A minibinder on the sheet and loops of a Pseudoalteromonas lipoprotein

The surface covered by this binder is a stretch of beta sheet and its bordering loops on an orphan lipoprotein from Pseudoalteromonas. The strands mix small residues with charged and aromatic ones, while the loops expose leucines and lysines. Binding has not been measured, and every structure and outcome described here is a computational prediction.

Target sequence: MVFRHLVCSLGLIALTACNSLPSDVQKKVENMTDCEKVNALITGADDGFAILKGSEINGKLMKSWQPKAHLLKNSCQINLYTSGNTAYECNKAFAGKTEALVRFEQVNEQLKTCLSADWTEKQHYGDDTSRSTFTSEHSETKVAVNFGSTLDKGKPWAVSLEIVK

The starting binder has 82 residues and meets the target with three helices and the loop between the second and third.

Starting sequence: SEEVREVLEKILDILGEGEDSDFIKQAAFKYFTYSSFEDEGDKFKYKDEFMIEVVEEFMEEYKTKNPELYKLFQELLEILKQ

In silico complex, binder last:
């Protein structure tokens, strides 16, 4: 019996943040830590997430891809809007408000931990809605995490994450 | 706005469960999360434009299939374009 070891290197992804990447580097993204994923996505926004695109998704009104990195398990897509914006977007719905709020805060804490000190968080709280945005003077990329109500009666609460240039 | 949500709820009640309903729910969530925090960085404003595009697409799809849905999509479009 022979096990194939996945070869993944944080250094390859980090080193190529500003440069072109070899075609096989995409396979190494699957073994990244959470902070490695965050930083790869921040950098990837500059070129529409080119190395992070997986399989194309057939959909209405936009081109979409399965991403190779998920910050919110099984809930993320890379979307190219007709406006020309390309966004990394995650969305997960919950039956319970408390569970959604816990997840919202977990995502915020992950971003705070993973983003460098030059990133500024702005928080907005409304009735049954919350939003945190992260920006930096040294990046055109913006990150938003949202909590809010949905129109789905079975799962009326959702958390979303968006990374966009 | 409460008007957008009310019309969307009527639309979804008629549509029932399915891919169209799921797509509309996702588009609506994106719209509501943006509109709740006006003046929050203009990088997310394209979501309002996207919601208009979604409504126009579904309005055309249901124009002959369901007159009641068509009328609700027309109403929603007028609210969104105000």
């Amino acid at each position: 019996m022979v096990f194939r070891h996945l070869v993944c290197s944080l250094g390859l992804i980090a080193l190529t943040a500003c440069n072109s990447l070899p075609s096989d580097v995409q396979k190494k993204v699957e073994n990244m830590t959470d902070c490695e994923k965050v930083n790869a996505l921040i950098t990837g926004a500059d070129d529409g997430f080119a190395i992070l695109k997986g399989s194309e998704i057939n959909g209405k009104l936009m081109k979409s891809w399965q991403p190779k990195a998920h910050l919110l398990k099984n809930s993320c897509q890379i979307n190219l809007y007709t406006s020309g914006n390309t966004a990394y977007e995650c969305n997960k719905a919950f039956a319970g408000k408390t569970e959604a709020l816990v997840r919202f805060e977990q995502v915020n804490e992950q971003l705070k931990t993973c983003l460098s000190a030059d990133w500024t968080e702005k928080q907005h709280y409304g009735d049954d809605t919350s939003r945190s945005t992260f920006t930096s003077e040294h990046s055109e990329t913006k990150v938003a995490v949202n909590f809010g109500s949905t129109l789905d009666k079975g799962k009326p609460w959702a958390v979303s994450l968006e990374i966009v240039k | 706005s409460e008007e957008v949500r009310e019309v969307l709820e009527k639309i979804l009640d008629i549509l029932g469960e399915g891919e169209d309903s799921d797509f509309i729910k996702q588009a609506a969530f994106k719209y509501f999360t943006y509109s709740s925090f006006e003046d929050e960085g203009d990088k997310f404003k394209y979501k309002d434009e996207f919601m208009i595009e979604v409504v126009e697409e579904f309005m055309e799809e249901y124009k002959t299939k369901n007159p009641e849905l068509y009328k609700l999509f027309q109403e929603l479009l007028e609210i969104l374009k105000q």

Each step mutates the incumbent, the best design so far. Mutations always belong to the binder, and the residues they touch belong to the target.

The first step is F29Y/F50Y. F29, in helix 2, lies against N91, G148, S149, T150, A158 and S160, while F50, in helix 3, touches L61, M62 and Y81. Predicted binding is unchanged, and the starting design stays. Y29 loses G148 and S149, and Y50 loses L61, but both rings keep their other partners, which may explain why the hydroxyls are tolerated.

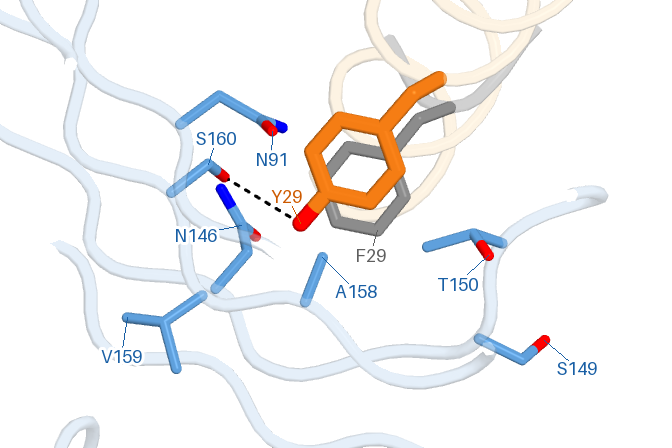
F29Y, with the old side chain gray, the new one orange and target residues, including N91, T150, A158 and S160, blue. Dashes in these pictures mark polar contacts in a single prediction; the description keeps to bonds found in a majority of the models.

In F44W/K47M, the loop residue F44 starts against R131, K142, A144, E162 and V164. K47, in helix 3, touches Y81 and forms salt bridges with E89 and E162. The variant is predicted to be an equally effective binder and is not kept. Neither new side chain holds a steady contact, so the original interactions appear dispensable.

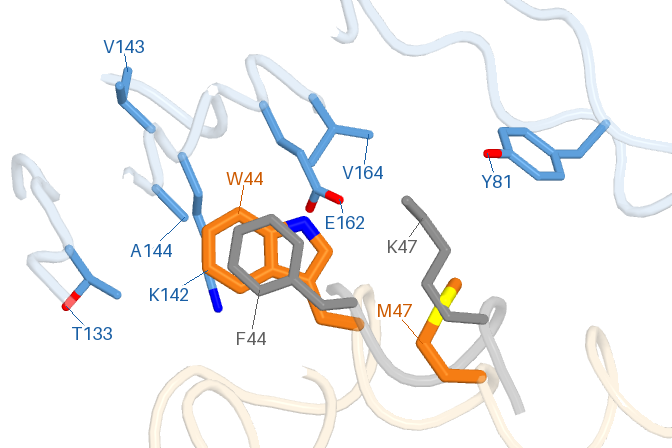
F44W/K47M among target residues including Y81, K142, A144 and E162.

D39E lengthens a loop residue that has no lasting contact with the target. The modelled complex is likely no different in strength, and D39 stays. The glutamate also finds no partner, as suits a conservative change away from the surface.

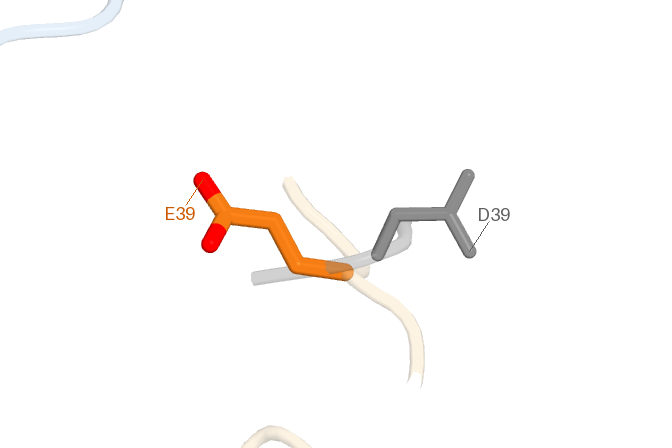
D39E, with no target residue near enough to draw.

K25R/E57K alters a helix 2 lysine resting on L151 and D152 and a helix 3 glutamate resting on L61. Predicted engagement holds level, and the pair is set aside. Both replacements keep the same neighbours, suggesting that the contact at position 57 depends little on charge.

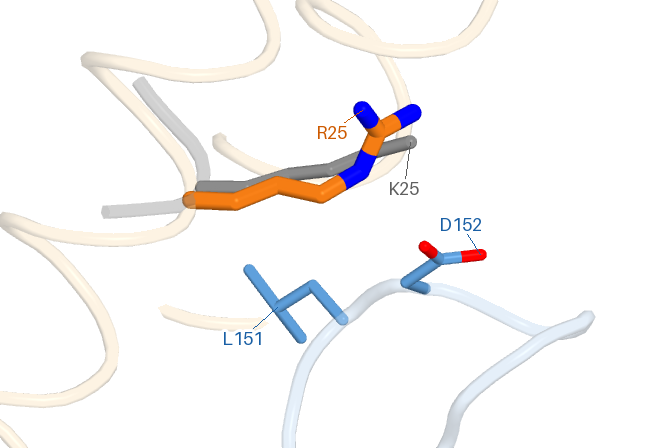
K25R beside target L151 and D152.

Y34R/F37Q replaces two aromatic residues: Y34, in helix 2, grazes R131, and F37, in the loop, covers H124, T129, S130 and R131. Relative to the incumbent, computed binding is unchanged, and neither mutation is retained. R34 still only grazes R131, and Q37 has no steady partner. The broad contact of F37 apparently contributes less than its extent suggests.

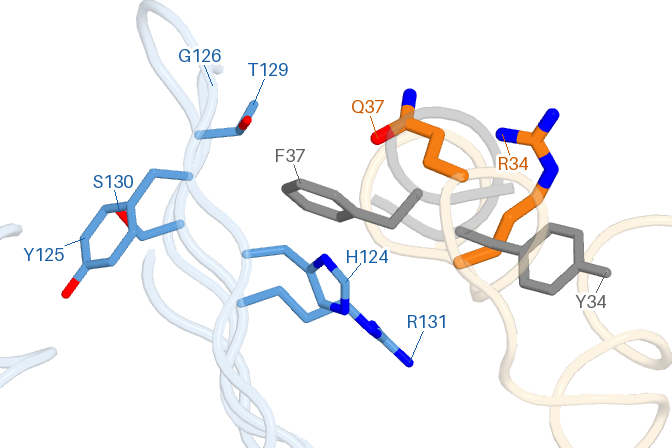
Y34R/F37Q near target H124, T129, S130 and R131.

F29P/D42Y changes the ring lying over G148, S149 and their neighbours, together with a loop aspartate that brushes K142. The variant is predicted to be a far weaker binder and is rejected. Y42 settles against K142, but P29 merely skims Y81, the binder shifts, and its R5 and L8 lose target L151. Proline removes the ring and lacks the backbone hydrogen bond donor a helix needs, making it the likelier cause, although it is not tested alone.

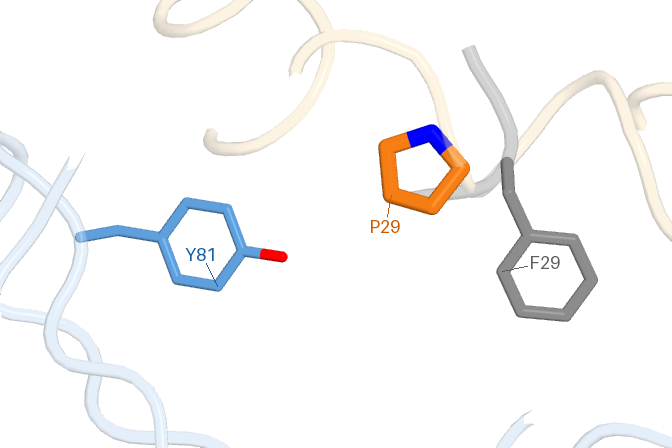
F29P near target Y81, with the old binder laid onto the new pose.

Y46R replaces a loop tyrosine that touches Y81 and N85 and hydrogen bonds to E162. The complex is expected to be about as tight as before, so Y46 stays. Arginine keeps only a glancing contact with N85, implying that the tyrosine's interactions are not essential.

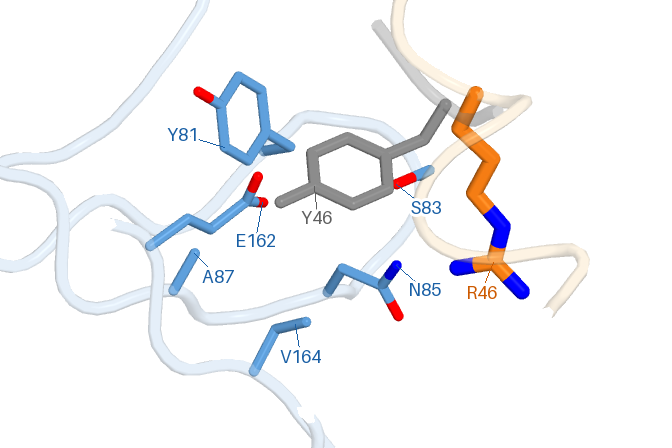
Y46R among target residues including Y81, N85 and E162.

Q26K changes a helix 2 glutamine with no steady target partner. Predicted engagement strengthens, and the variant becomes the incumbent. K26 lies against N91, while binder K25 gains a salt bridge to target D152 and binder F23 trades target K60 for M62. The longer side chain may help by reaching the sheet, or through these nearby adjustments.

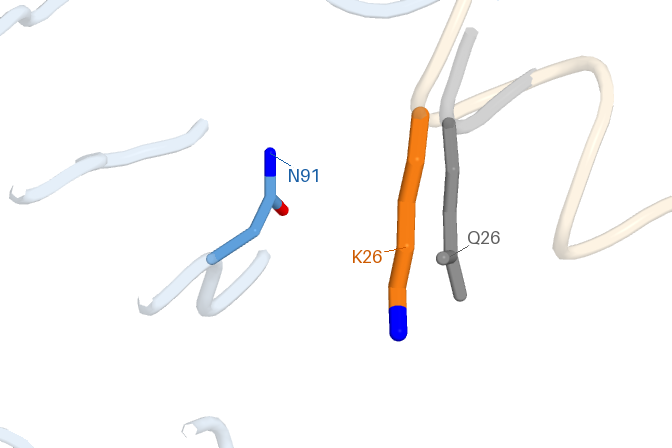
Q26K beside target N91.

K25Y/E53T replaces the lysine now paired with D152 and a helix 3 glutamate that lightly touches L61 and T82. Predicted binding deteriorates, and the pair is dropped. Y25 contacts L151 and D152 without the salt bridge, T53 has no steady partner, and binder D13 loses its bridge to target K153. The lost charge pairs may matter, but neither mutation can be blamed alone.

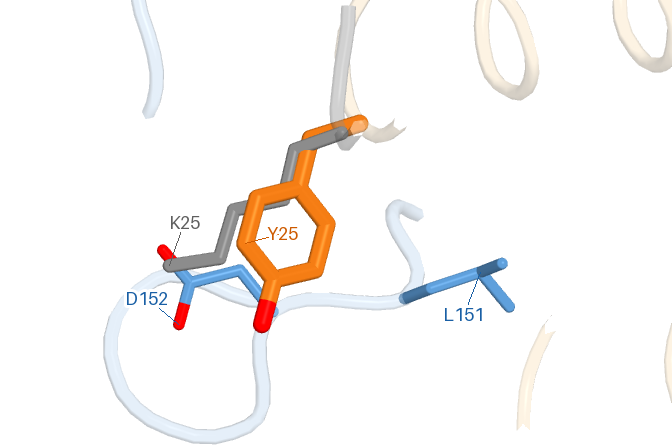
K25Y beside target L151 and D152.

L12F enlarges a helix 1 leucine that rests on L151. The variant is a weaker binder in the prediction, so L12 stays. Phenylalanine touches the same residue, and the contacts do not readily explain the decline. The rigid ring may fit this space less well than leucine.

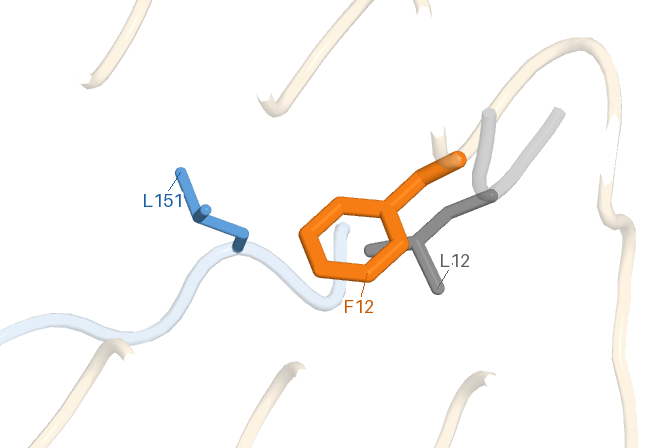
L12F beside target L151.

In F32R/F50M, the helix 2 residue F32 initially just reaches L151, and F50 lies on Y81. The modelled complex is likely looser than the incumbent's, and the pair is discarded. R32 brushes S149 and M50 keeps Y81, while binder F23 loses target M62. A charge in place of a nonpolar ring, or poorer packing by methionine, could be responsible.

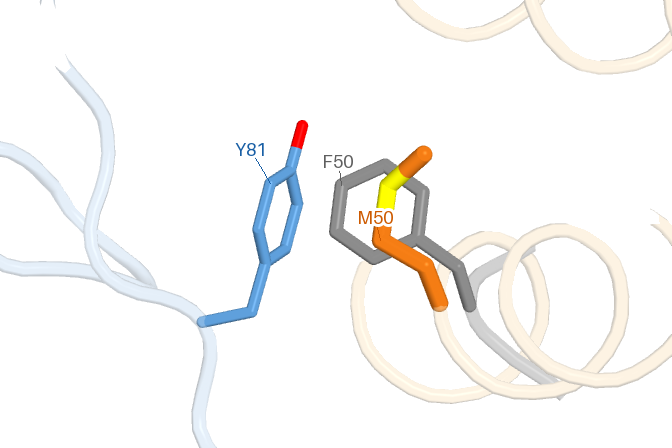
F50M beside target Y81.

S36Y/E57Y replaces a helix 2 serine that scarcely reaches T129 and the glutamate resting on L61. Computed binding improves, and both mutations join Q26K in the incumbent. Y36 covers G126 and T129, and Y57 spans K60 and L61, although binder E61 loses its salt bridge to target K60. Added packing surface plausibly accounts for the gain, with each ring's share unknown.

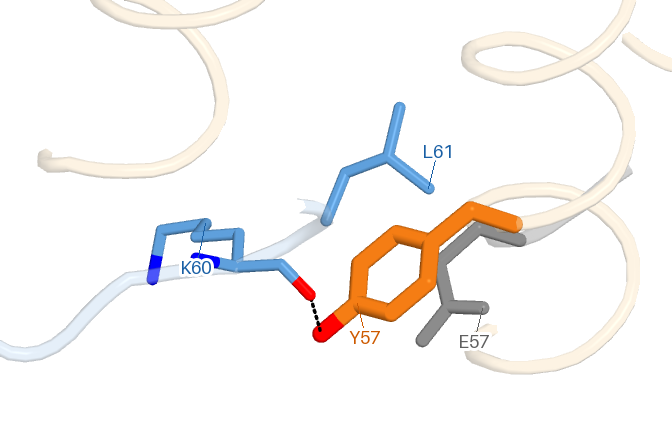
E57Y beside target K60 and L61.

Y36T removes the ring just placed on G126 and T129. Predicted engagement is much the same, and Y36 stays. Threonine keeps only T129, so the preceding gain seems not to require a ring here. It may come from Y57, or from the T129 contact that either residue supplies.

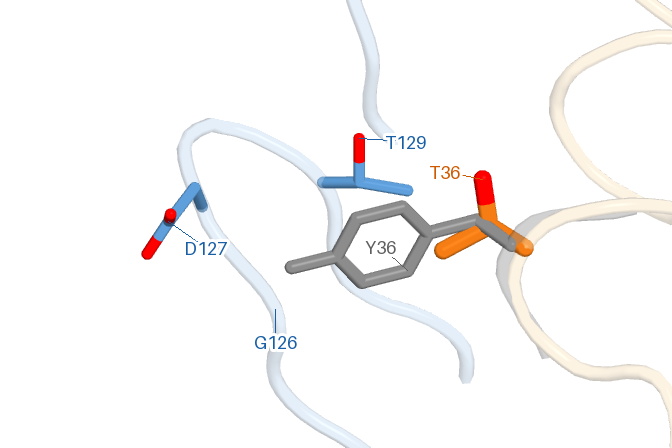
Y36T near target G126, D127 and T129.

Y46E/F58Y alters Y46, by now without a steady partner, and F58, which touches K60 from helix 3. Predicted binding persists unchanged, and the incumbent stands. E46 only skims N85, Y58 only skims K60, and binder D39 gains a salt bridge to target R131. Small gains and losses may cancel.

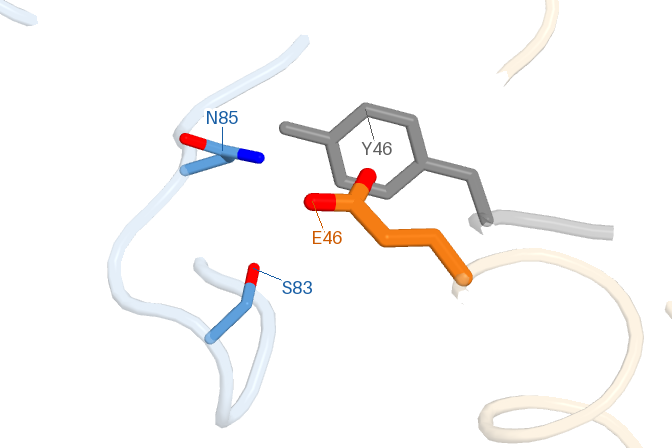
Y46E near target S83 and N85.

R5E reverses the charge of a helix 1 residue lying against L151. The variant is expected to bind equally well and is not adopted. Glutamate keeps the contact, probably because a leucine meets the hydrocarbon stem of either side chain.

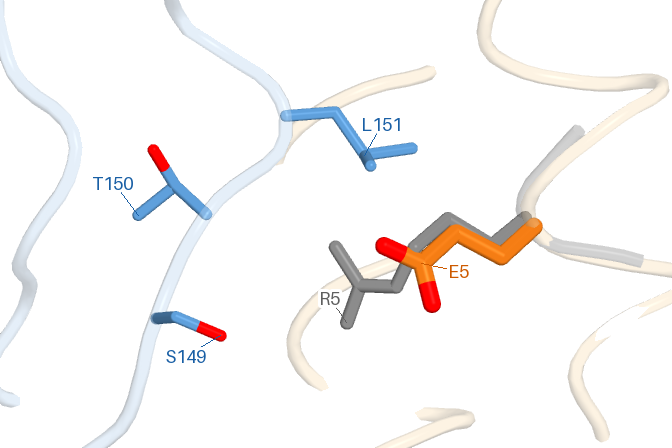
R5E near target S149, T150 and L151.

K25I/K43W replaces the lysine bridged to D152 and a loop lysine that now has no stable contact. The modelled complex is likely tighter, and both mutations are carried forward. I25 still touches D152, W43 lies across T133, K142, V143 and A144, and binder E40 gains a hydrogen bond to target H124. The broad indole covering the strands is a plausible source of the gain, though it is not isolated. Evidently a design can advance without the salt bridge at position 25.

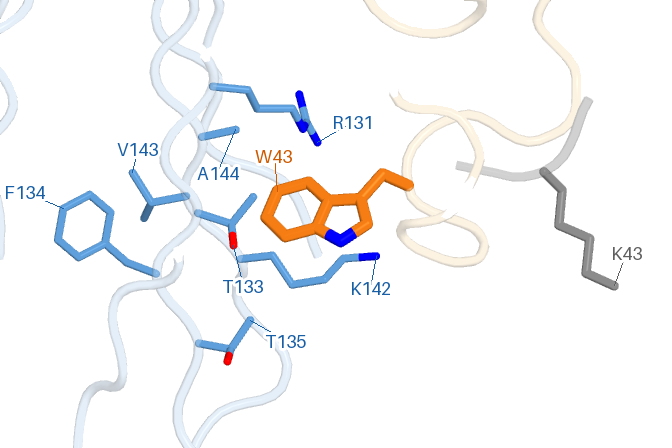
K43W near target T133, K142, V143 and A144, with the old binder laid onto the new pose.

T33L changes a helix 2 threonine that rests on N146. Computed engagement holds steady, and T33 stays. Leucine keeps N146, while binder Y36 loses target G126 and a hydrogen bond to the backbone of D127. The extra hydrocarbon appears to bring no net benefit.

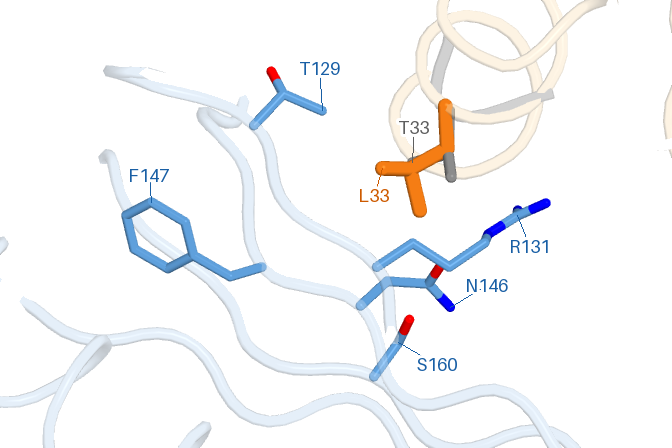
T33L among target residues including T129, R131 and N146.

S21Q/D39E alters a helix 2 serine and the loop aspartate, neither in sustained contact with the target. Predicted binding is unchanged, and the incumbent remains. The longer side chains also find no partners, which probably explains the lack of effect.

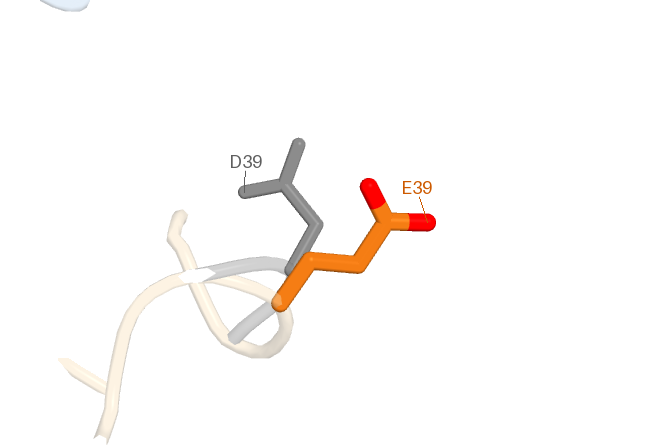
D39E, with no target residue within drawing distance.

The best design overall is Q26K/S36Y/E57Y/K25I/K43W. It is predicted to bind far better than the starting design, and its interface is modelled with confidence.

Final sequence: SEEVREVLEKILDILGEGEDSDFIIKAAFKYFTYSYFEDEGDWFKYKDEFMIEVVEYFMEEYKTKNPELYKLFQELLEILKQ

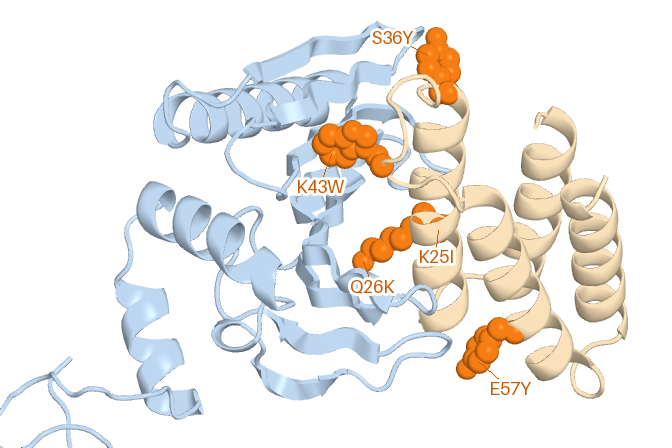
The final complex, with the target pale blue, the binder pale orange and the side chains that differ from the start as orange spheres.

The predictions favor an aromatic ring at binder position 29, on an intact helix, over the small target residues G148, S149, A158 and S160. Beside it they favor lysine at position 26, reaching target N91. Binder K30 pairs with target E89 and E162, though its importance is untested. Around this centre they favor packing: leucine at position 12 against target L151, an aromatic residue at 50 against Y81, tyrosine at 57 over K60 and L61, and tryptophan at 43 across T133 and K142 to A144, accompanied by isoleucine at 25. Apart from position 12, these packing preferences rest on paired mutations. Position 36 accepts tyrosine or threonine, and positions 5, 21, 39 and 46 tolerate the changes tried. The predictions argue against phenylalanine at 12, against the pairs K25Y/E53T and F32R/F50M, and most strongly against F29P/D42Y, which puts proline in place of the central ring.